Mutations in a nanobody designed against an HTH hxlR-type protein

The target was an HTH hxlR-type domain-containing protein from Actinomycetota, possibly a single domain of it.

Target sequence: MRCRSCAPLPEEVRRAADLLERRWTVSILYVSHEGAVRFNEFQQALGSIPPATLAQRLADLEKAGILERAVINARPPHVEYRLTPRGRQLRALVNALSRFAETGAGTA

Starting nanobody, numbered sequentially rather than by an antibody scheme: QLQLVESGGGLVQAGGSMRLSCAASGSIIAFPMGWHRQAPGKQRELVAAIKFDRTDYDDSVKGRFTISRDNTKNTVYLQMNSLKVEDTAVYYCAREQELMGGRIYWGQGTQVTVSS

The predicted pose of the binder on its target:
């Protein structure tokens, strides 16, 4: 599927943009950079995200090398979705989002 | 311009209980929240922290203090039981943030005094 009206982008920027344009992805990255690692933590932070959508987005981020899925040997065992070194490179983007939101918080 | 306002402090006898509240002017859901305390002449120390459903406590309060949160009210609580004179301090609510270089937003503090 193609954006009919999009201007040409460098290919590497387009691929990054395609990943980030999926609904919920930027929000997931935001809460992941703030420390969410478990499925229910993402659900709690995002509120209305459908569970199937969350599962798909986490899988997409894992496939893209942004998150890694790890089984934590705890009692009981649990799954964590942790940022990879590549995923941590998105901190500057998520910081910019936070800064933008902060400057708008007090305006009506 | 997040604001944190503590309440619930005061004077209590040793062995007693007290519940502190921290009301936030903005969302706390995705952020680590914590209670810190500072006794006269001492450095401020972390007492309890909560991130989502995960909690952590300083050894000196474990089993006596319970941190909890109500996300619908943007409020964090510290239930303090079996209070000791050494628990006397100013208690500060904090919201921690990993992004933007790591920030901590502090409340103004509430005094807790435990008399023997």
């Amino acid at each position: 599927m193609r954006c009919r009206s999009c201007a040409p982008l460098p290919e590497e920027v387009r691929r990054a943009a395609d990943l980030l344009e999926r609904r919920w992805t930027v929000s997931i990255l935001y809460v992941s950079h703030e420390g969410a690692v478990r499925f229910n933590e993402f659900q709690q932070a995002l509120g209305s995200i459908p569970p199937a959508t969350l599962a798909q987005r986490l899988a997409d981020l894992e496939k893209a090398g942004i998150l890694e899925r790890a089984v934590i040997n705890a009692r009981p065992p649990h799954v964590e979705y942790r940022l990879t070194p590549r995923g941590r490179q998105l901190r500057a983007l998520v910081n910019a989002l936070s800064r933008f939101a902060e400057t708008g918080a007090g305006t009506a | 311009q997040l604001q944190l306002v503590e309440s619930g402090g005061g004077l209590v006898q040793a062995g007693g209980s007290m519940r502190l509240s921290c009301a936030a002017s903005g969302s706390i859901i995705a952020f680590p929240m914590g209670w810190h305390r500072q006794a006269p002449g001492k450095q401020r120390e972390l007492v309890a922290a909560i991130k989502f459903d995960r909690t952590d406590y300083d050894d000196s309060v474990k089993g006596r203090f319970t941190i909890s949160r109500d996300n619908t009210k943007n409020t964090v609580y510290l239930q303090m039981n079996s209070l000791k004179v050494e628990d006397t301090a100013v208690y500060y609510c904090a919201r921690e943030q990993e992004l933007m270089g790591g920030r901590i937003y502090w409340g103004q503090g509430t005094q807790v005094t435990v008399s023997s």

Every structure here, like every gain, loss or lack of change, was computed rather than measured.

Design 1. The nanobody mutations F52Y in CDR2 and E98M in CDR3 gave a predicted gain. F52 had rested against target A36 and E41, and tyrosine also reached Q44 and A45. M98 kept the packing and backbone hydrogen bond with target E34 while removing a negative charge beside that acid. Either change could have helped, and both were carried forward.

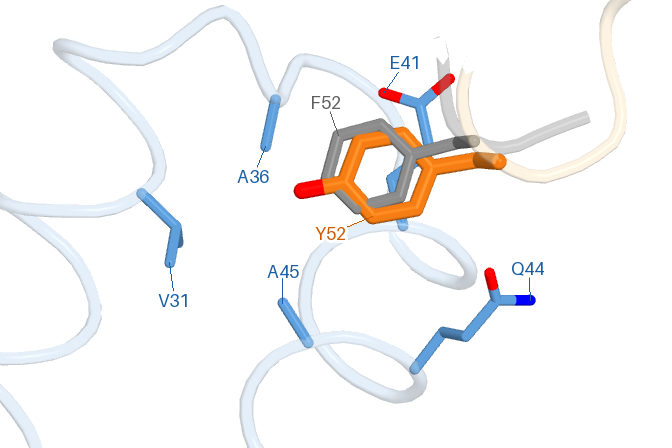
F52Y beside target A36, E41, Q44 and A45, with the old side chain gray, the new one orange and target residues blue. These views use one predicted model apiece and draw its polar contacts as dashes; only those that persist from model to model count as bonds in the text.

Design 2. With K51L and Y52F in CDR2, the nanobody ranked worse than the best design so far. Leucine still lay against target G35 but could not make lysine's hydrogen bond to its backbone. Phenylalanine, lacking the hydroxyl, lost touch with target Q44. Either loss may have mattered, and design 1 stayed in place.

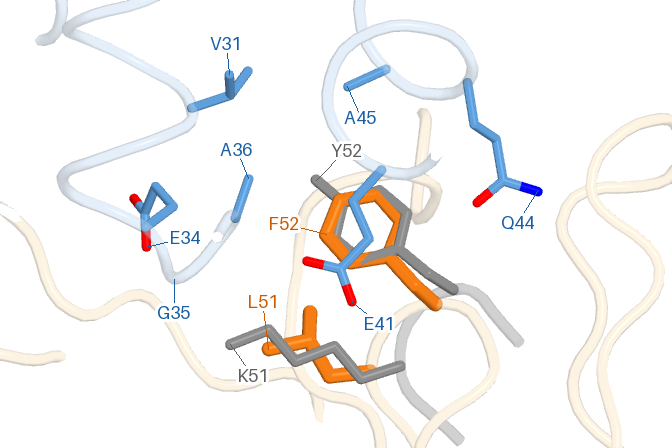
Y52F and K51L near target G35, A36, E41 and Q44.

Design 3. Y52R in CDR2 and L99T in CDR3 brought a large predicted loss. The complex could not be modelled reliably, so only the old contacts offered clues. L99 had nestled among target Y30, H33, E34 and V94, a patch that the shorter, more polar threonine might fill poorly. Position 52 also gave up its ring.

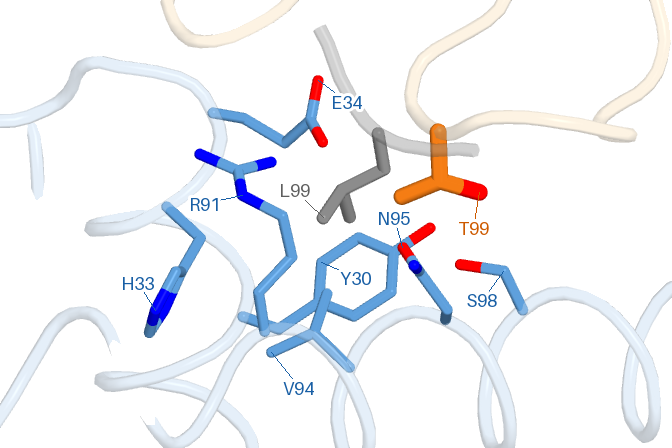
L99T among target Y30, H33, E34 and V94.

Design 4. A30F in CDR1 and R103K in CDR3 were computed to be strongly unfavorable. No dependable binding geometry emerged. A30 had only grazed target V31, E34 and A45, but a phenyl ring may have overfilled that space. Lysine kept the positive charge, though perhaps not the reach, behind R103's salt bridge with target E102.

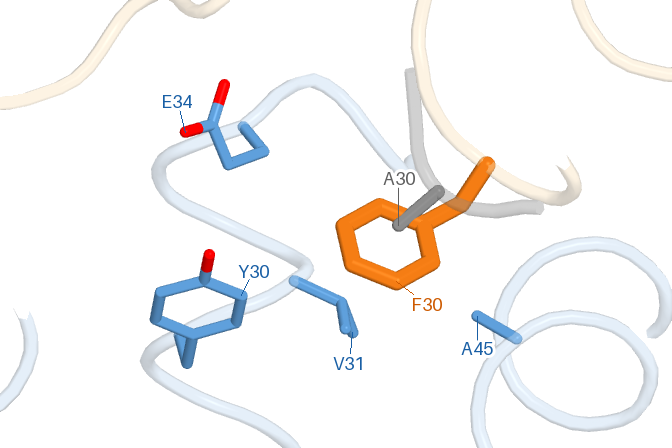
A30F beside target Y30, V31, E34 and A45.

Design 5. Pairing K51L with M98Q in CDR3 ranked better, and both mutations entered the best design so far. Glutamine preserved methionine's contacts with target E34, and its neutral amide may have suited that polar neighbor. As in design 2, position 51 lost its hydrogen bond to the target G35 backbone while binder R54 gained one. Lysine's bond therefore seemed dispensable, although the contacts did not clearly explain the gain.

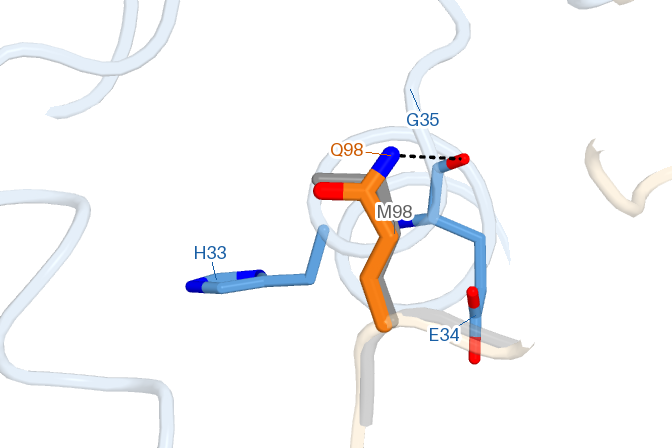
M98Q next to target H33, E34 and G35.

Design 6. D53Y in CDR2 and Q97K in CDR3 were predicted to be very harmful. D53 had made no lasting contact with the target, and Q97 had merely brushed target E34. With so little to lose, and no trustworthy placement of the mutant, the contacts left this result unexplained.

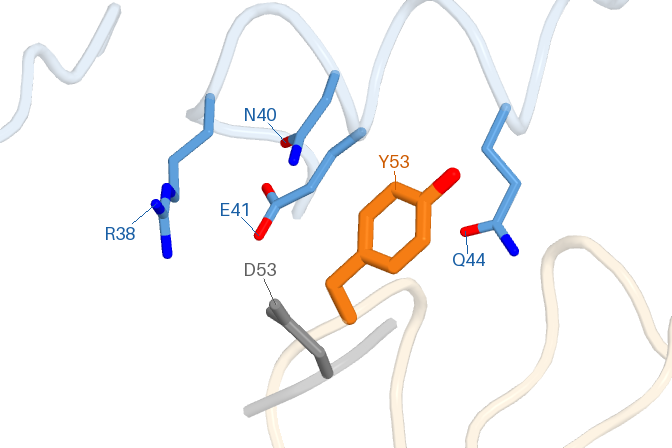
D53Y near target R38, N40, E41 and Q44.

Design 7. The combination of Y52W in CDR2 and M100H in CDR3 ranked far worse. Its position on the target was uncertain. Tryptophan may have been too bulky for tyrosine's site. M100 had stretched along target N95, S98 and R99, with a backbone hydrogen bond to N95, and a rigid histidine ring might follow that helix less easily.

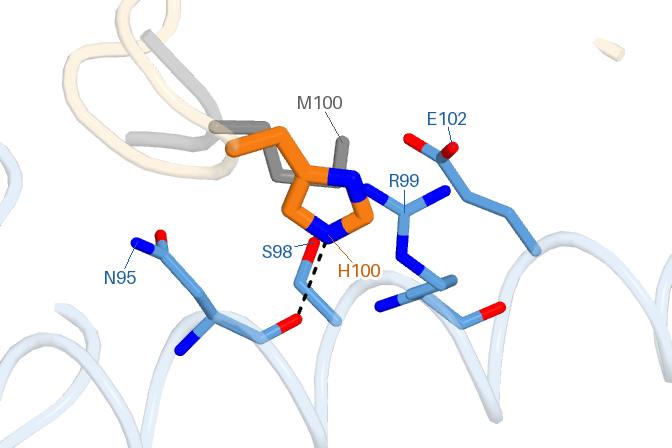
M100H alongside target N95, S98, R99 and E102.

Design 8. For A30S in CDR1 and L51G in CDR2, the predicted loss was large. No reliable complex was obtained. Glycine removed the side chain that had covered target G35 and may have loosened the loop, while serine would have put a hydroxyl near the nonpolar target residues V31 and A45.

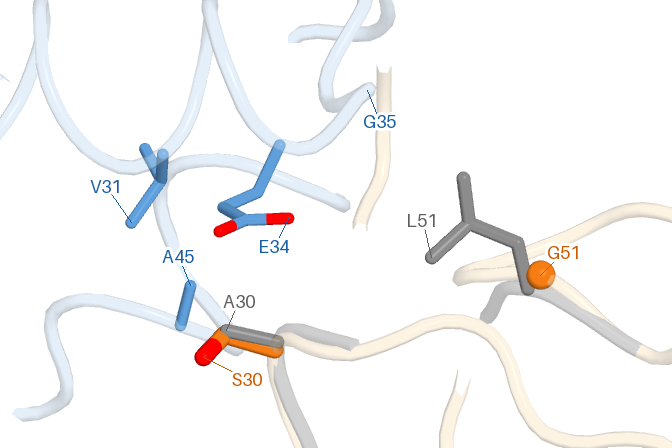
A30S and L51G laid onto the earlier design's pose, near target V31, G35 and A45.

Design 9. Y52F and Q98E restored two starting residues and were computed to be highly unfavorable. Phenylalanine again fell short of target Q44. E98 retained its contacts with target E34 and added a backbone hydrogen bond to R91, but binder L99 lost its backbone bond to E34. Repulsion between the two glutamates may have disturbed the loop.

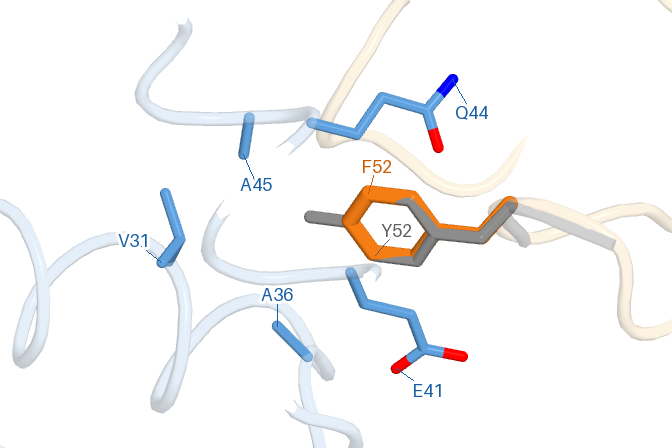
Y52F beside target A36, E41, Q44 and A45.

Design 10. Introducing R54K in CDR2 and R103M in CDR3 led to a large predicted loss. R54 had formed a salt bridge with target E41 and a hydrogen bond to the G35 backbone, whereas lysine only skimmed the surface, so charge alone seemed insufficient there. Neutral M103 lost the salt bridge to target E102. The two costs could not be separated.

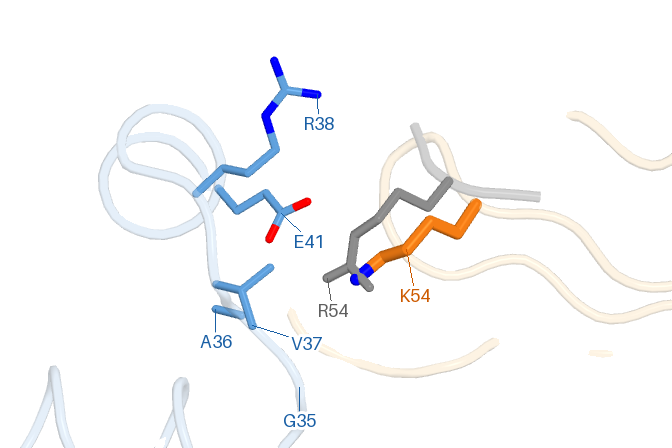
R54K near target G35, V37, R38 and E41.

Design 11. I29L in CDR1, together with Y52F, ranked worse. I29 had leaned on target Q44, but the differently branched leucine made only glancing contact with Q44 and A45. Phenylalanine also let go of Q44, so thinner packing around that glutamine was a plausible cause.

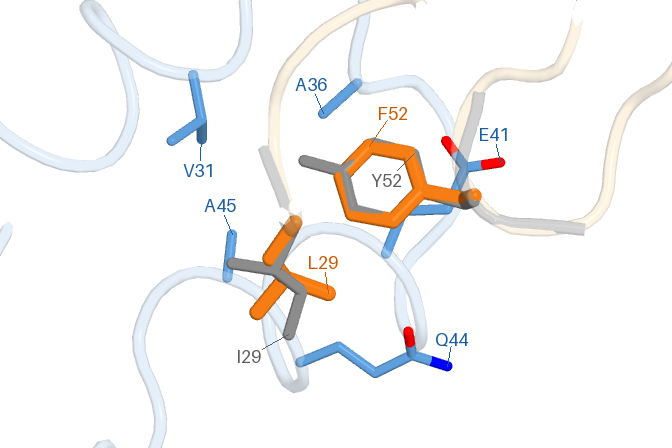
Y52F and I29L around target E41, Q44 and A45.

Design 12. P32L in CDR1 and L51E in CDR2 were predicted to be severely harmful. The nanobody could not be placed with confidence. P32 had hardly touched target E34, but its ring may have held the loop in shape. Glutamate would have replaced leucine's nonpolar contact at target G35 with a charge near the acidic E34.

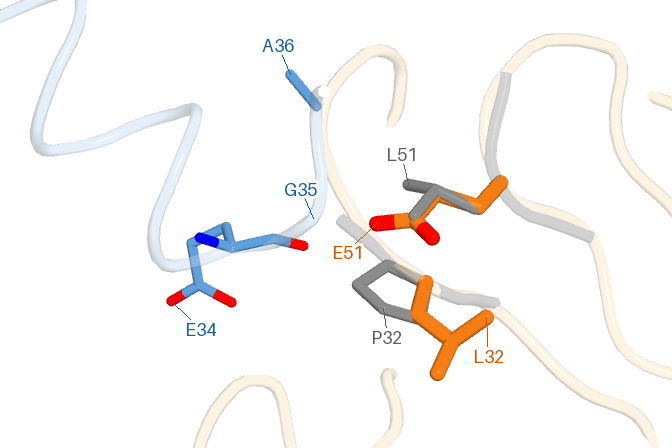
L51E and P32L laid onto the earlier design's pose, beside target E34, G35 and A36.

Design 13. A design carrying Y52M and Q97R ranked far worse. It yielded no dependable structure of the complex. Methionine lacked the flat ring that had covered target A36, E41, Q44 and A45. Arginine might have been expected to attract target E34, yet, as in design 6, a pair that made position 97 positive fared badly.

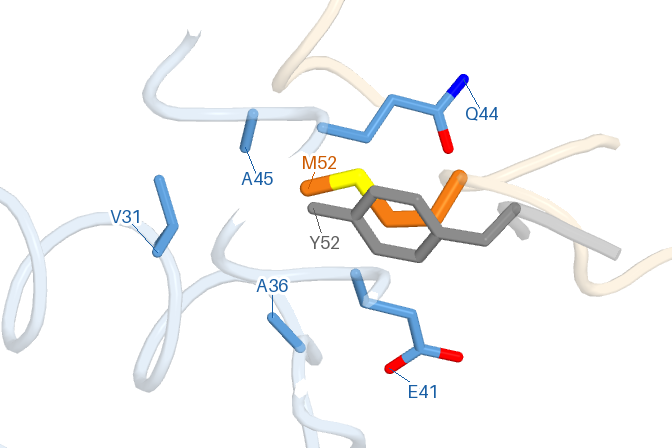
Y52M beside target A36, E41, Q44 and A45.

Design 14. The computed effect of Y52H with R103Y was strongly unfavorable. The smaller histidine ring held on to target E41 but lost A36, Q44 and A45. Tyrosine at 103 gave up the salt bridge to target E102 and found no steady partner. Both CDR2 and CDR3 thus lost contacts, and either could have driven the decline.

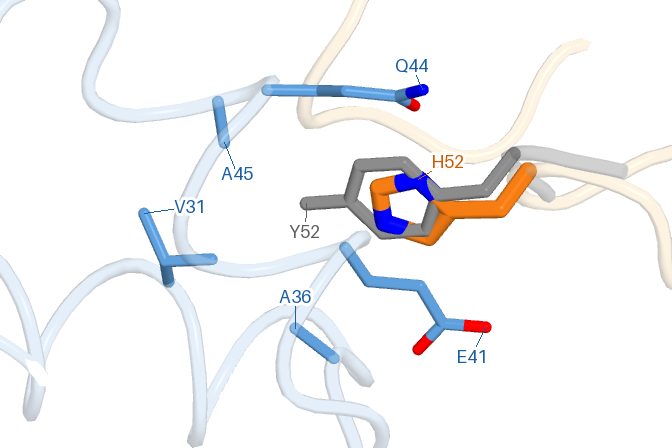
Y52H near target A36, E41, Q44 and A45.

Design 15. A30V in CDR1 and Q97E in CDR3 were predicted to be helpful, and both were carried forward on top of design 5. Valine settled against target V31 and A45, which alanine had scarcely reached. E97 brought a like charge near target E34, and binder M100 slipped off target S98. The added nonpolar packing may have outweighed these apparent costs, though neither mutation was tested alone.

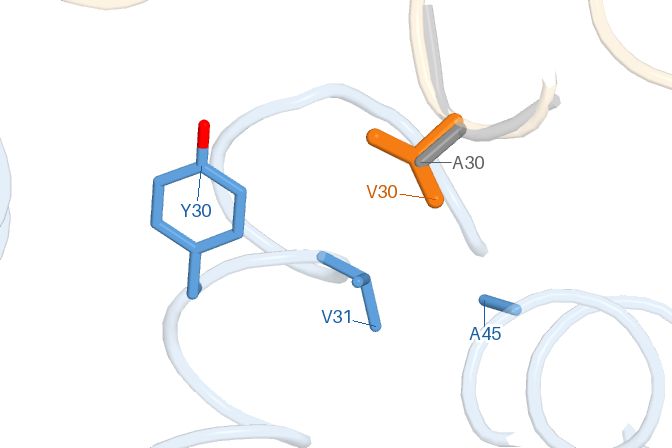
A30V beside target Y30, V31 and A45.

Design 16. The adjacent CDR2 mutations L51Y and Y52I ranked far worse than the best design so far. How this design would sit on the target was unclear. Tyrosine may have crowded target G35, where leucine had fitted, and branched isoleucine may have been a poor substitute for a ring across target A36, E41 and A45.

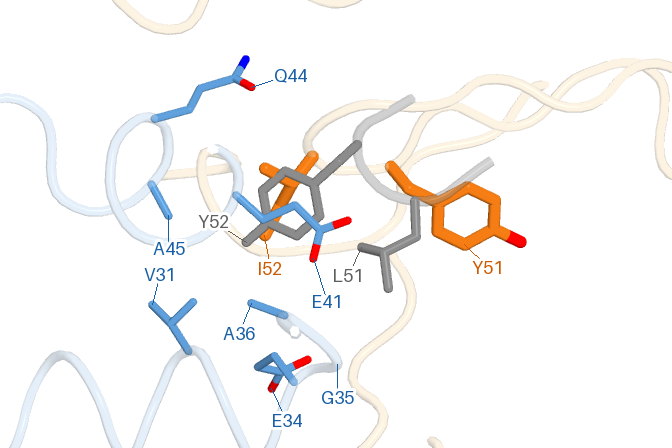
Y52I and L51Y near target G35, A36, E41 and A45.

Design 17. F31N in CDR1 and Y52R in CDR2 produced a large predicted loss. The modelled complex was too uncertain to show new contacts. F31 had lain against target Y30 and E34, a surface that small, polar asparagine would probably cover less well. Arginine, as in design 3, also removed the ring at 52.

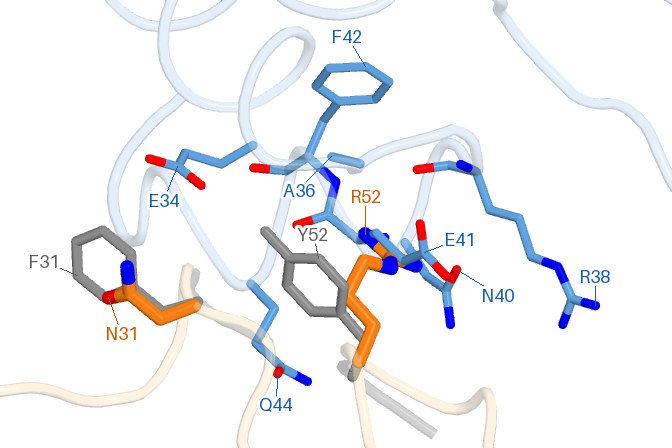
Y52R and F31N laid onto the earlier design's pose, with target E34, A36, R38, E41 and Q44.

Design 18. R54H in CDR2 and L99H in CDR3 were computed to be very unfavorable, and neither was kept. No credible arrangement of the two proteins emerged. Histidine, shorter and mostly neutral, was unlikely to reproduce R54's salt bridge to target E41. At 99, its polar ring may have fitted poorly among target Y30, H33, E34, V94 and N95.

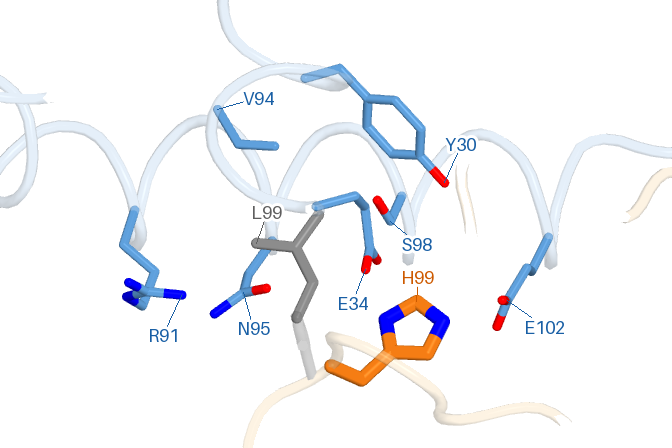
L99H laid onto the earlier design's pose, among target Y30, E34, V94 and N95.

Design 15 was the best overall and ranked far better than the starting nanobody, from which it differed by A30V, K51L, F52Y, Q97E and E98Q. Its interface was predicted with confidence.

Final sequence: QLQLVESGGGLVQAGGSMRLSCAASGSIIVFPMGWHRQAPGKQRELVAAILYDRTDYDDSVKGRFTISRDNTKNTVYLQMNSLKVEDTAVYYCAREEQLMGGRIYWGQGTQVTVSS

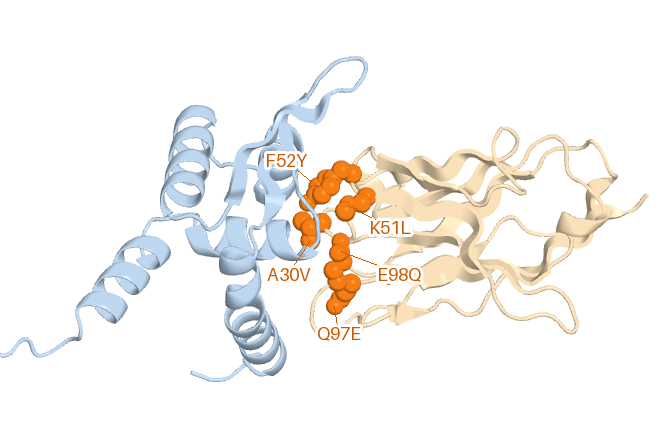
The whole final complex, with the target pale blue, the binder pale orange and side chains that differ from the start as orange spheres.

Against this target, the predictions favored closely fitted packing from all three loops, supported by salt bridges. In CDR1, that meant I29 against target Q44, a modest nonpolar valine at 30 against target V31 and A45, and the F31 ring against target Y30 and E34. In CDR2, it meant leucine at 51 over target G35, tyrosine at 52 across target A36, E41 and A45, and arginine at 54 reaching target E41 and the G35 backbone. The nanobody's framework residue N71 added a hydrogen bond to target Q44.

In CDR3, the predictions favored neutral glutamine at 98 and leucine at 99, both making backbone hydrogen bonds to target E34, with the leucine tucked between target Y30 and V94. Flexible M100 lay along target N95 and R99, and R103 paired with target E102.

The predictions argued against replacing Y52 or either salt-bridging arginine, putting polar residues at 31, 99 or 100, or choosing serine or phenylalanine at 30. Designs with an acid at 98 or a positive charge at 97 also ranked poorly, although an acid at 97 was tolerated. Because every design changed two residues at once, these preferences for single positions remained inferences.